# Antibody variants against a Rhizobiaceae beta/gamma crystallin protein

The target was a beta/gamma crystallin 'Greek key' domain-containing protein from Rhizobiaceae, or possibly one domain of it.

Target sequence: MKKTALLLSFALIASPAMAISRYNSQSMTCQSARAAIHNEGAVIFRYPSKRVPGMALYDRYVRNSRFCDGNKYAEWTRIPTKDNPSCRVLNCQNIDNLDGMILVPDNSL

Starting antibody Fv: VH: QVQLVQSGAEVKKPGASVKVSCKAFGYNFIRSEIHWVRQAPGQGLEWVGWINPKTGDTNYAQKFQGRVTMTRDTSISTAYMELSRLRSDDTAVYYCARMMDSTDYFDIWGQGTMVTVSS VL: DIQMTQSPSSVSASVGDRVTIACRASESVDNELNWYQQRPGKAPQLLIYAASKLQSGVPSRFSGSGSGTDFTLTINSLQPEDFATYYCQQQYYSTVTFGGGTKLEIK

Folding the sequences together gives this model.
């Protein structure tokens, strides 16, 4: 899973017509961004690219691994927010990203 | 075997700079952050900052902003911390420590590098 | 930056005692609080992460509790190898902050 735009914007909204909430992360505090994920289970955050001026990045962020597809787990990453340029959140990553022999981490917001 | 191996002790005069290295072994260097933590003799732990080896992004404690530069060379799995305009109160053991993307704590620490600043 | 206040700064205790160390954050850090043990001349080692989760290989006599701003580390039935300095550490915000440390000494 890349930090670049997710092309589907969740065609997985097989739930009846419920669109995933989309937020500009830099308009939120780190606390409110994490609360949104916790309360909604999954959200999309949008924020500017550091490398490509004028380009927006967005990705899907989750409460825990239950909001990930079967071969994925919730892995720590960082997003920019109003008060915290490196707010710690979780997104789904392939389990082959795990280093070593351990059980899948039980990370949660 | 996973480990972080740091460069040797340094003795510096006030006003000089020091650059400490931290070489990673036994894991995928770009899938972790490298944090730097110092400890003055008889004192507690003080966080200096981190670098993401994949992107080169850094974040520094405000106390060190403007005096510290963290870099890395991914081809040799090595992180660096350079501290400039040294003062006697920069005398400390400097540790590097790994935080994997899969976990949320410092699981592996280097052996520490003593930096002594004295005239 | 978030201030992390540990108390007490030192404690004397005997083998077999129960010891409790407190850590208070100036603002909520949710459960993003870790506990480290440091023996003299050694790098710190993780004991507890996410406020209450025991690291693999750490004896069950160690436990952590709390959330928000108030946290405790408890050591039941102290052993000789437990005499060390203990640090809490938050990473909820963009900067990492350690508590001032608690030195646990043999009585």
């Amino acid at each position: 899973m890349k930090k670049t735009a997710l092309l589907l914007s969740f065609a997985l909204i097989a739930s009846p017509a419920m669109a995933i909430s989309r937020y500009n992360s830099q308009s939120m505090t780190c606390q409110s961004a994490r609360a949104a994920i916790h309360n909604e289970g999954a959200v999309i955050f949008r924020y500017p690219s550091k490398r490509v001026p004028g380009m927006a990045l967005y990705d899907r962020y989750v409460r825990n691994s239950r909001f990930c597809d079967g071969n994925k787990y919730a892995e720590w990453t960082r997003i920019p927010t109003k008060d915290n340029p490196s707010c710690r959140v979780l997104n789904c990553q392939n389990i082959d990203n795990l280093d070593g022999m351990i059980l899948v981490p039980d990370n949660s917001l | 075997q996973v480990q972080l191996v740091q460069s040797g002790a340094e003795v510096k005069k006030p006003g000089a700079s020091v650059k400490v290295s931290c070489k990673a072994f036994g894991y995928n260097f770009i899938r972790s952050e490298i944090h730097w933590v110092r400890q003055a003799p008889g004192q507690g732990l003080e966080w200096v900052g981190w670098i993401n080896p994949k992107t080169g992004d850094t974040n520094y404690a405000q106390k060190f902003q403007g005096r510290v530069t963290m870099t890395r060379d991914t081809s040799i799995s090595t992180a660096y911390m350079e501290l400039s305009r040294l003062r006697s109160d920069d005398t400390a053991v400097y540790y590097c420590a790994r935080m994997m993307d899969s976990t949320d704590y410092f699981d592996i620490w280097g052996q520490g590098t003593m930096v002594t600043v004295s005239s | 930056d978030i201030q992390m206040t540990q108390s007490p700064s030192s404690v004397s205790a005997s083998v077999g005692d129960r010891v409790t160390i407190a850590c208070r954050a100036s603002e909520s850090v949710d459960n993003e609080l870790n506990w480290y043990q440091q023996r003299p001349g050694k790098a710190p080692q993780l004991l507890i992460y996410a406020a209450s989760k025991l690291q693999s290989g750490v004896p069950s006599r160690f436990s952590g509790s709390g959330s928000g701003t108030d946290f405790t580390l408890t050591i039941n039935s102290l052993q000789p190898e437990d005499f060390a300095t203990y640090y809490c550490q938050q990473q909820y915000y963009s900067t990492v902050t350690f508590g001032g440390g608690t030195k646990l000494e043999i009585k």

The site spanned strand residues (Y73, E75, W76, R78, R88), helical residues (including Q31, R34 and N97) and loops around N84 and P105. Antibody residues are always marked heavy or light, and unmarked residues are the target's. Numbering runs sequentially along each chain.

All structures and outcomes here were predicted by a model, and none was measured. Each variant was compared with the parent sequence, meaning the best design up to that point.

## Heavy D101→E / heavy D104→G

In CDR-H3, heavy D101 lay against the like-charged E75 and shared a backbone hydrogen bond with W76. Heavy D104 rested on W76 and formed a salt bridge with R88. The variant ranked lower and was dropped. It could not be placed reliably, but it plausibly kept the charge repulsion while giving up a salt bridge.

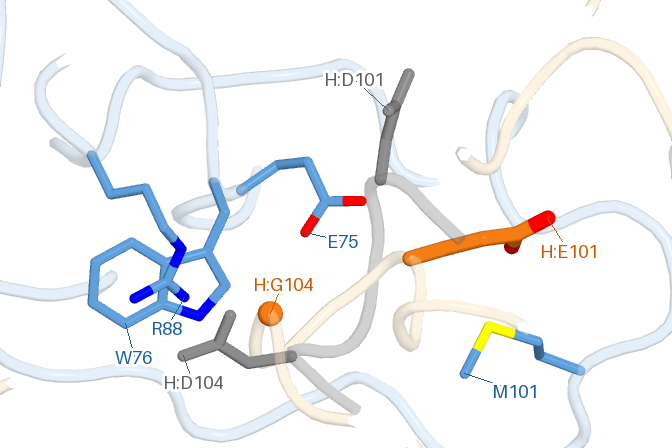
Heavy D101→E / heavy D104→G, with old side chains in gray, new in orange, and target E75, W76, R88 and M101 in blue. These views use one predicted model apiece and draw its polar contacts as dashes; the text goes by what most predictions agree on, which may be fewer bonds.

## Light Q91→W

Light Q91, in CDR-L3, only grazed R88. Tryptophan was predicted to be very harmful, so the parent sequence stood. No dependable binding mode emerged; the large ring may not fit beside R88.

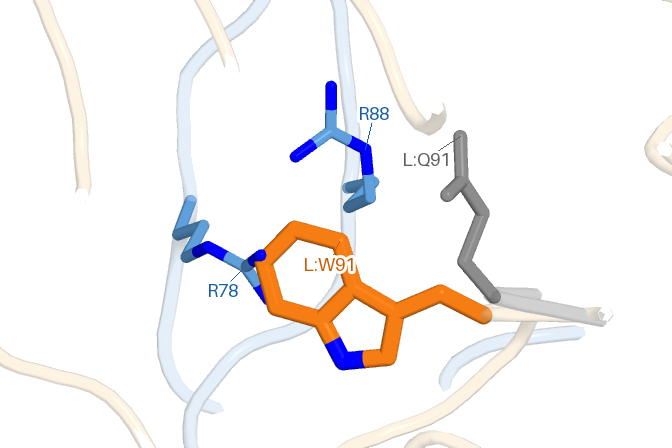
Light Q91→W near R78 and R88, overlaid on the parent's pose.

## Heavy Y27→F / heavy E33→R

In CDR-H1, heavy Y27 had no lasting target contact, while heavy E33 formed a salt bridge with R78. This was a far poorer predicted binder and was set aside. Its placement was uncertain. A positive charge facing R78 is the likelier cause, though the swaps were not separated.

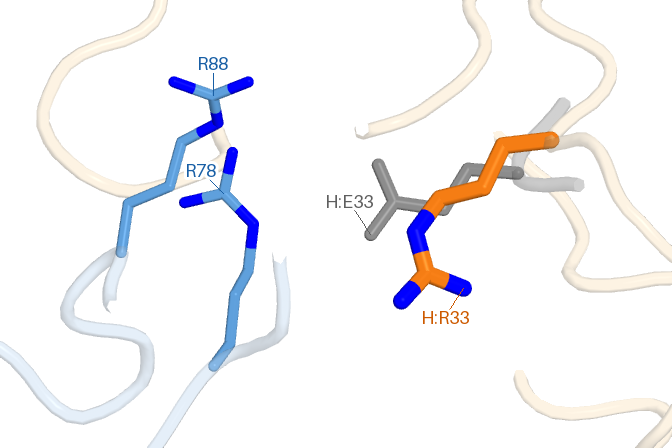
Heavy E33→R with target R78 and R88.

## Heavy D101→F / light D30→E

Heavy D101 sat against the acidic E75, and light D30, in CDR-L1, scarcely reached R34. The modelled interaction got stronger, and both swaps entered the parent sequence. Heavy F101 lay on E75 and kept the backbone bond to W76. Light E30 formed a salt bridge with R34, and light E32 gained one with R88. Relief of repulsion and glutamate's longer reach could each have contributed.

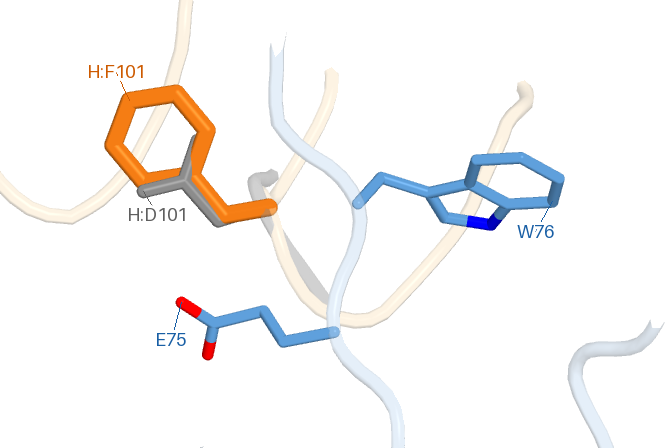
Heavy D101→F with target E75 and W76.

## Heavy R31→V / heavy S102→Y

Heavy R31, in CDR-H1, leaned on N97. Heavy S102, in CDR-H3, touched Y73 and hydrogen-bonded through its backbone to N107. The pair was predicted to be harmful and was not kept. Heavy Y102 spread across Y73, L98, M101 and P105 but lacked the N107 bond, and heavy V31 hardly met N97. Those losses may have outweighed the added packing.

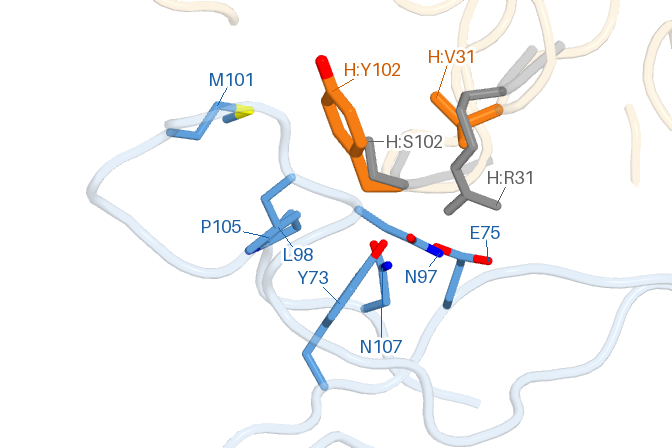
Heavy R31→V / heavy S102→Y with target Y73, N97, L98, M101, P105 and N107.

## Light Y93→G

Light Y93, in CDR-L3, made only glancing contact with N84. Glycine ranked higher and was carried forward. It brushed N84 too, while light S94 lost its packing against P85. These contacts do not explain the gain; perhaps the loop settled more easily without a bulky ring.

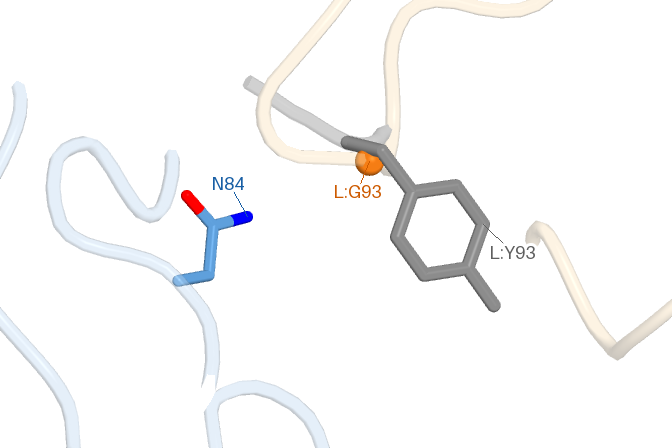
Light Y93→G beside target N84.

## Heavy F101→Y

Heavy F101 rested on E75, with its backbone bonded to that of W76. Tyrosine was predicted to be harmless but no improvement, so phenylalanine stayed. The contacts were unchanged, suggesting that the hydroxyl added little.

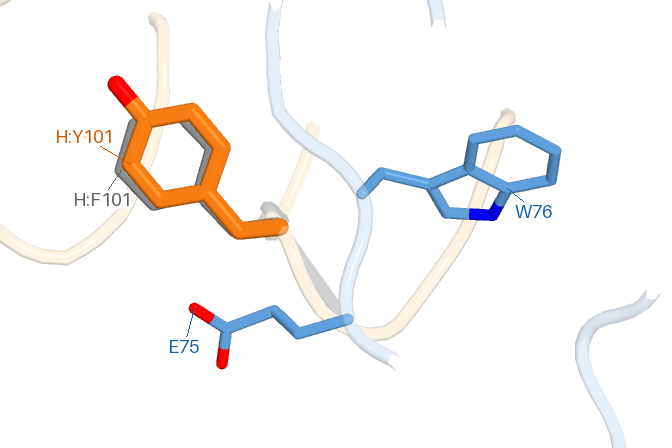
Heavy F101→Y beside target E75 and W76.

## Heavy S102→Y / heavy D104→S

Heavy S102 contacted Y73 and N107, while heavy D104 lay on W76, by now without its salt bridge to R88. The variant was a better predicted binder and became the parent sequence. Heavy Y102 covered the largely hydrophobic patch of Y73, L98, M101 and P105, this time keeping the N107 bond. Heavy S104 only skimmed W76 and R88. The wider packing, the removal of an unpaired charge, or both may have helped.

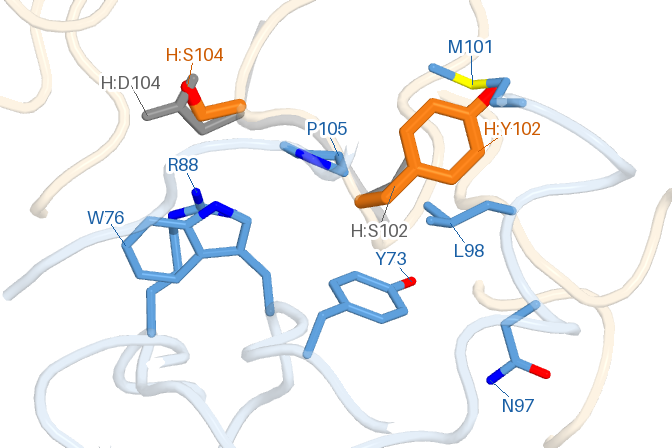
Heavy S102→Y / heavy D104→S with target Y73, W76, R88, L98, M101 and P105.

## Light E32→I / light S94→G

Light E32, in CDR-L1, lay against R34 and formed salt bridges with R34 and R88. Light S94, in CDR-L3, lightly touched N84, P85 and S86. The modelled interaction got weaker, and neither swap was kept. Light I32 merely brushed R34 and W76, and hydrogen bonds from light K53 to D106 and from light Y92 to Q31 and N84 disappeared. New backbone bonds from light G94 to R78 and heavy T103 to R88 apparently could not make up for these and the lost salt bridges.

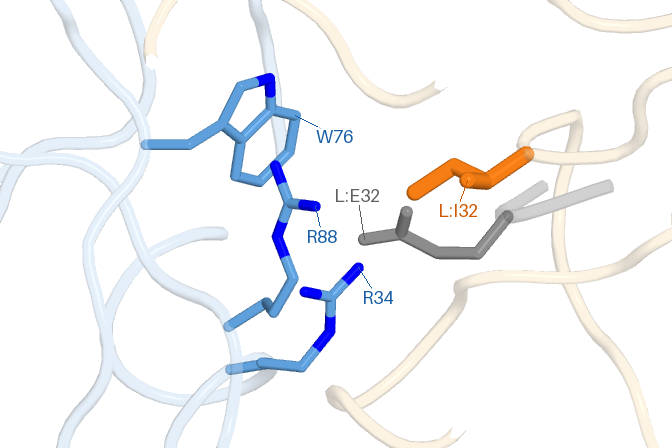
Light E32→I with target R34, W76 and R88.

## Heavy E33→D / light Y92→L

Heavy E33 paired with R78. Light Y92, in CDR-L3, lay against R34, hydrogen-bonded to the Q31 backbone, and used its own backbone to bond with N84. The variant ranked far lower and was discarded. Heavy D33 kept the salt bridge, but light L92 retained only the N84 bond, the antibody shifted, and heavy R31 lost its packing on N97. Losing the tyrosine probably mattered, although the shorter acid may also have pulled on the pose.

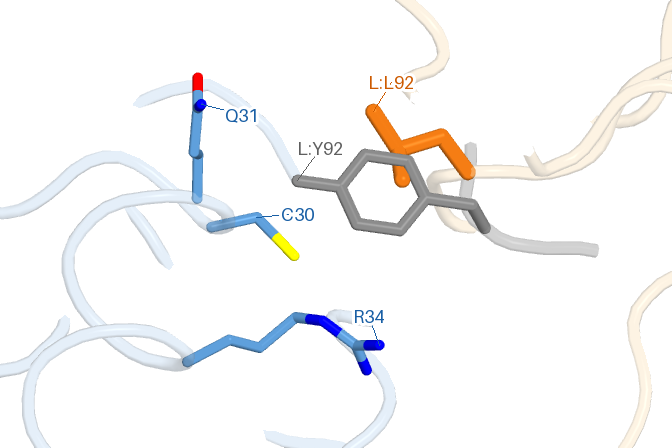
Light Y92→L with target C30, Q31 and R34.

## Heavy Y102→S / light Q55→R

Heavy Y102 covered the patch around Y73, whereas light Q55, in CDR-L2, had no consistent target contact. The variant ranked about level, leaving the parent sequence unchanged. Heavy S102 kept only Y73 and N107, and light R55 found no partner. Heavy D57 gained a salt bridge with K50, and heavy S104 settled on W76 and hydrogen-bonded to R88. Either these gains compensated, or the ring's packing was worth less than it looked.

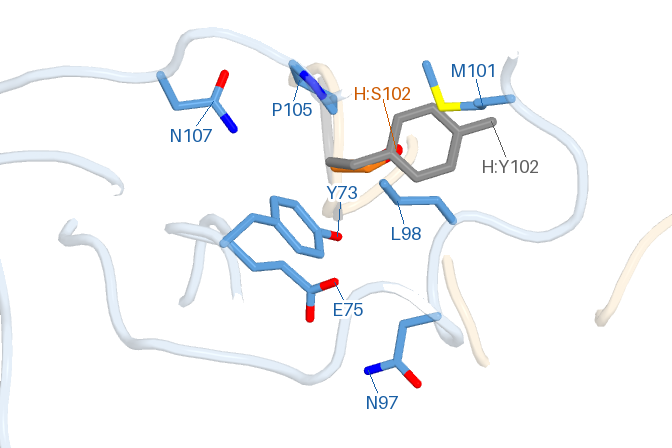
Heavy Y102→S with target Y73, L98, M101, P105 and N107.

## Light Y92→G

Light Y92 engaged Q31, R34 and N84. With glycine there, the modelled interaction got much weaker, so tyrosine was retained. No trustworthy pose was found. This lone swap suggests that the side chain anchors the antibody on the target helix, though glycine may also loosen the loop.

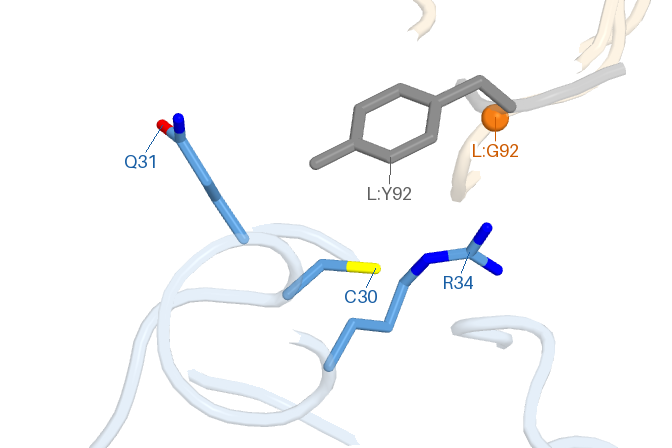
Light Y92→G near C30, Q31 and R34, overlaid on the parent's pose.

## Heavy T103→M / light Y92→E

Heavy T103, in CDR-H3, made faint contact with W76 and R88, while light Y92 held Q31, R34 and N84. Together the swaps were predicted to be very harmful and were dropped. The binding mode was unresolved. An acid near R34 seemingly could not replace the ring, but methionine may share the blame.

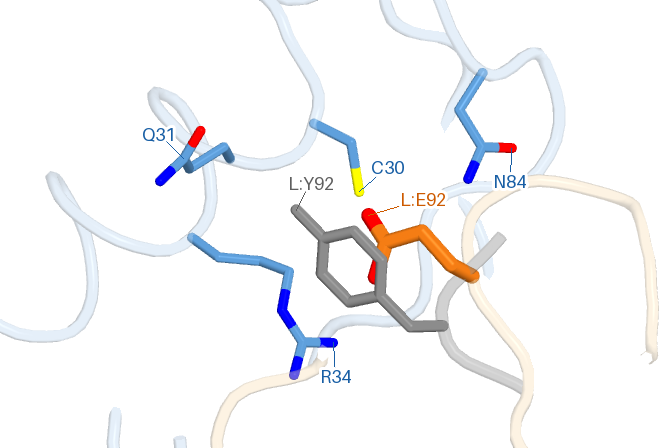
Light Y92→E near C30, Q31, R34 and N84, overlaid on the parent's pose.

## Heavy R31→Q / heavy Y102→L

Heavy R31 rested on N97, and heavy Y102 covered the Y73 patch and bonded to N107. The result was a far poorer predicted binder, and the parent sequence stayed. The model gave no reliable placement. Since serine had been tolerated at heavy 102, loss of the ring alone is an unlikely cause; losing the arginine or fitting a branched leucine may have cost more.

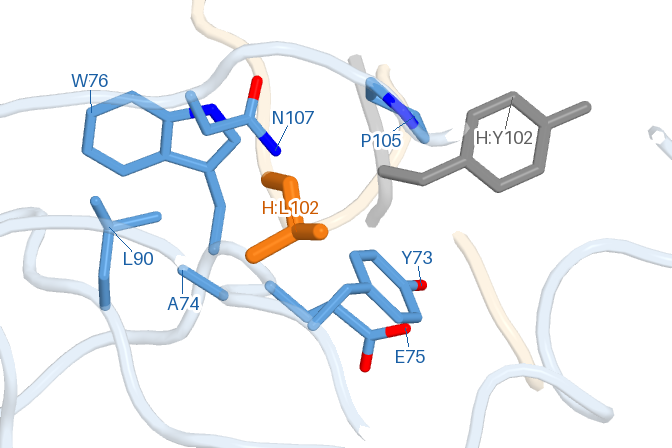
Heavy Y102→L near Y73, E75, W76, P105 and N107, overlaid on the parent's pose.

## Light G93→S

Light G93 just reached N84. Serine was predicted to be harmless, with no clear gain, and glycine remained. Light S93 touched N84 as faintly, and light S94 regained its packing on P85. Small size, rather than glycine itself, seems to suit this position.

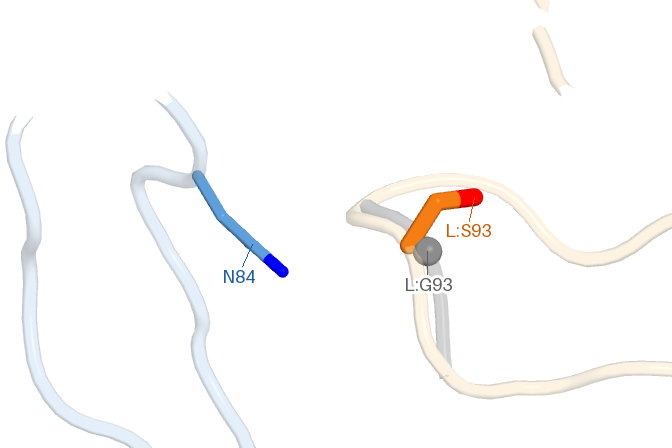
Light G93→S beside target N84.

## The resulting design

The best design ranked far higher than the start. It carried heavy D101→F / heavy S102→Y / heavy D104→S / light D30→E / light Y93→G.

Final sequence: VH: QVQLVQSGAEVKKPGASVKVSCKAFGYNFIRSEIHWVRQAPGQGLEWVGWINPKTGDTNYAQKFQGRVTMTRDTSISTAYMELSRLRSDDTAVYYCARMMFYTSYFDIWGQGTMVTVSS VL: DIQMTQSPSSVSASVGDRVTIACRASESVENELNWYQQRPGKAPQLLIYAASKLQSGVPSRFSGSGSGTDFTLTINSLQPEDFATYYCQQQYGSTVTFGGGTKLEIK

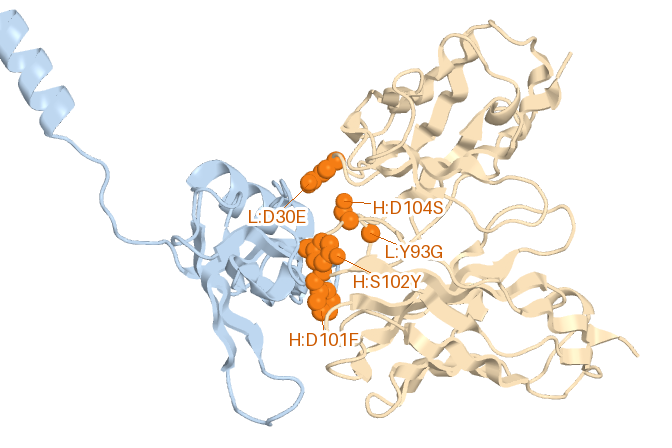
The final complex, with the target in pale blue, the antibody in pale orange, and side chains that differ from the start as orange spheres.

## What this target wants from a binder

The predictions favor acids facing the target's arginines: heavy E33 at R78, light E30 at R34, and light E32 between R34 and R88. They strongly favor tyrosine at light 92, against R34 and the Q31 backbone, and prefer a small residue at light 93.

In CDR-H3, phenylalanine or tyrosine suits heavy 101, lying on E75 while its backbone pairs with W76. Tyrosine at heavy 102 covers the patch around Y73, although a variant with serine ranked similarly. Heavy R31 on N97 looks worth keeping, but it was never changed alone. Heavy W50 on R78 and light K53 at D106 also contribute contacts, and neither was varied.

The predictions argue against tryptophan at light 91 and against replacing light Y92. Less directly, from paired swaps, they also disfavor an acid beside E75, a positive charge facing R78, and a hydrophobic residue in place of light E32.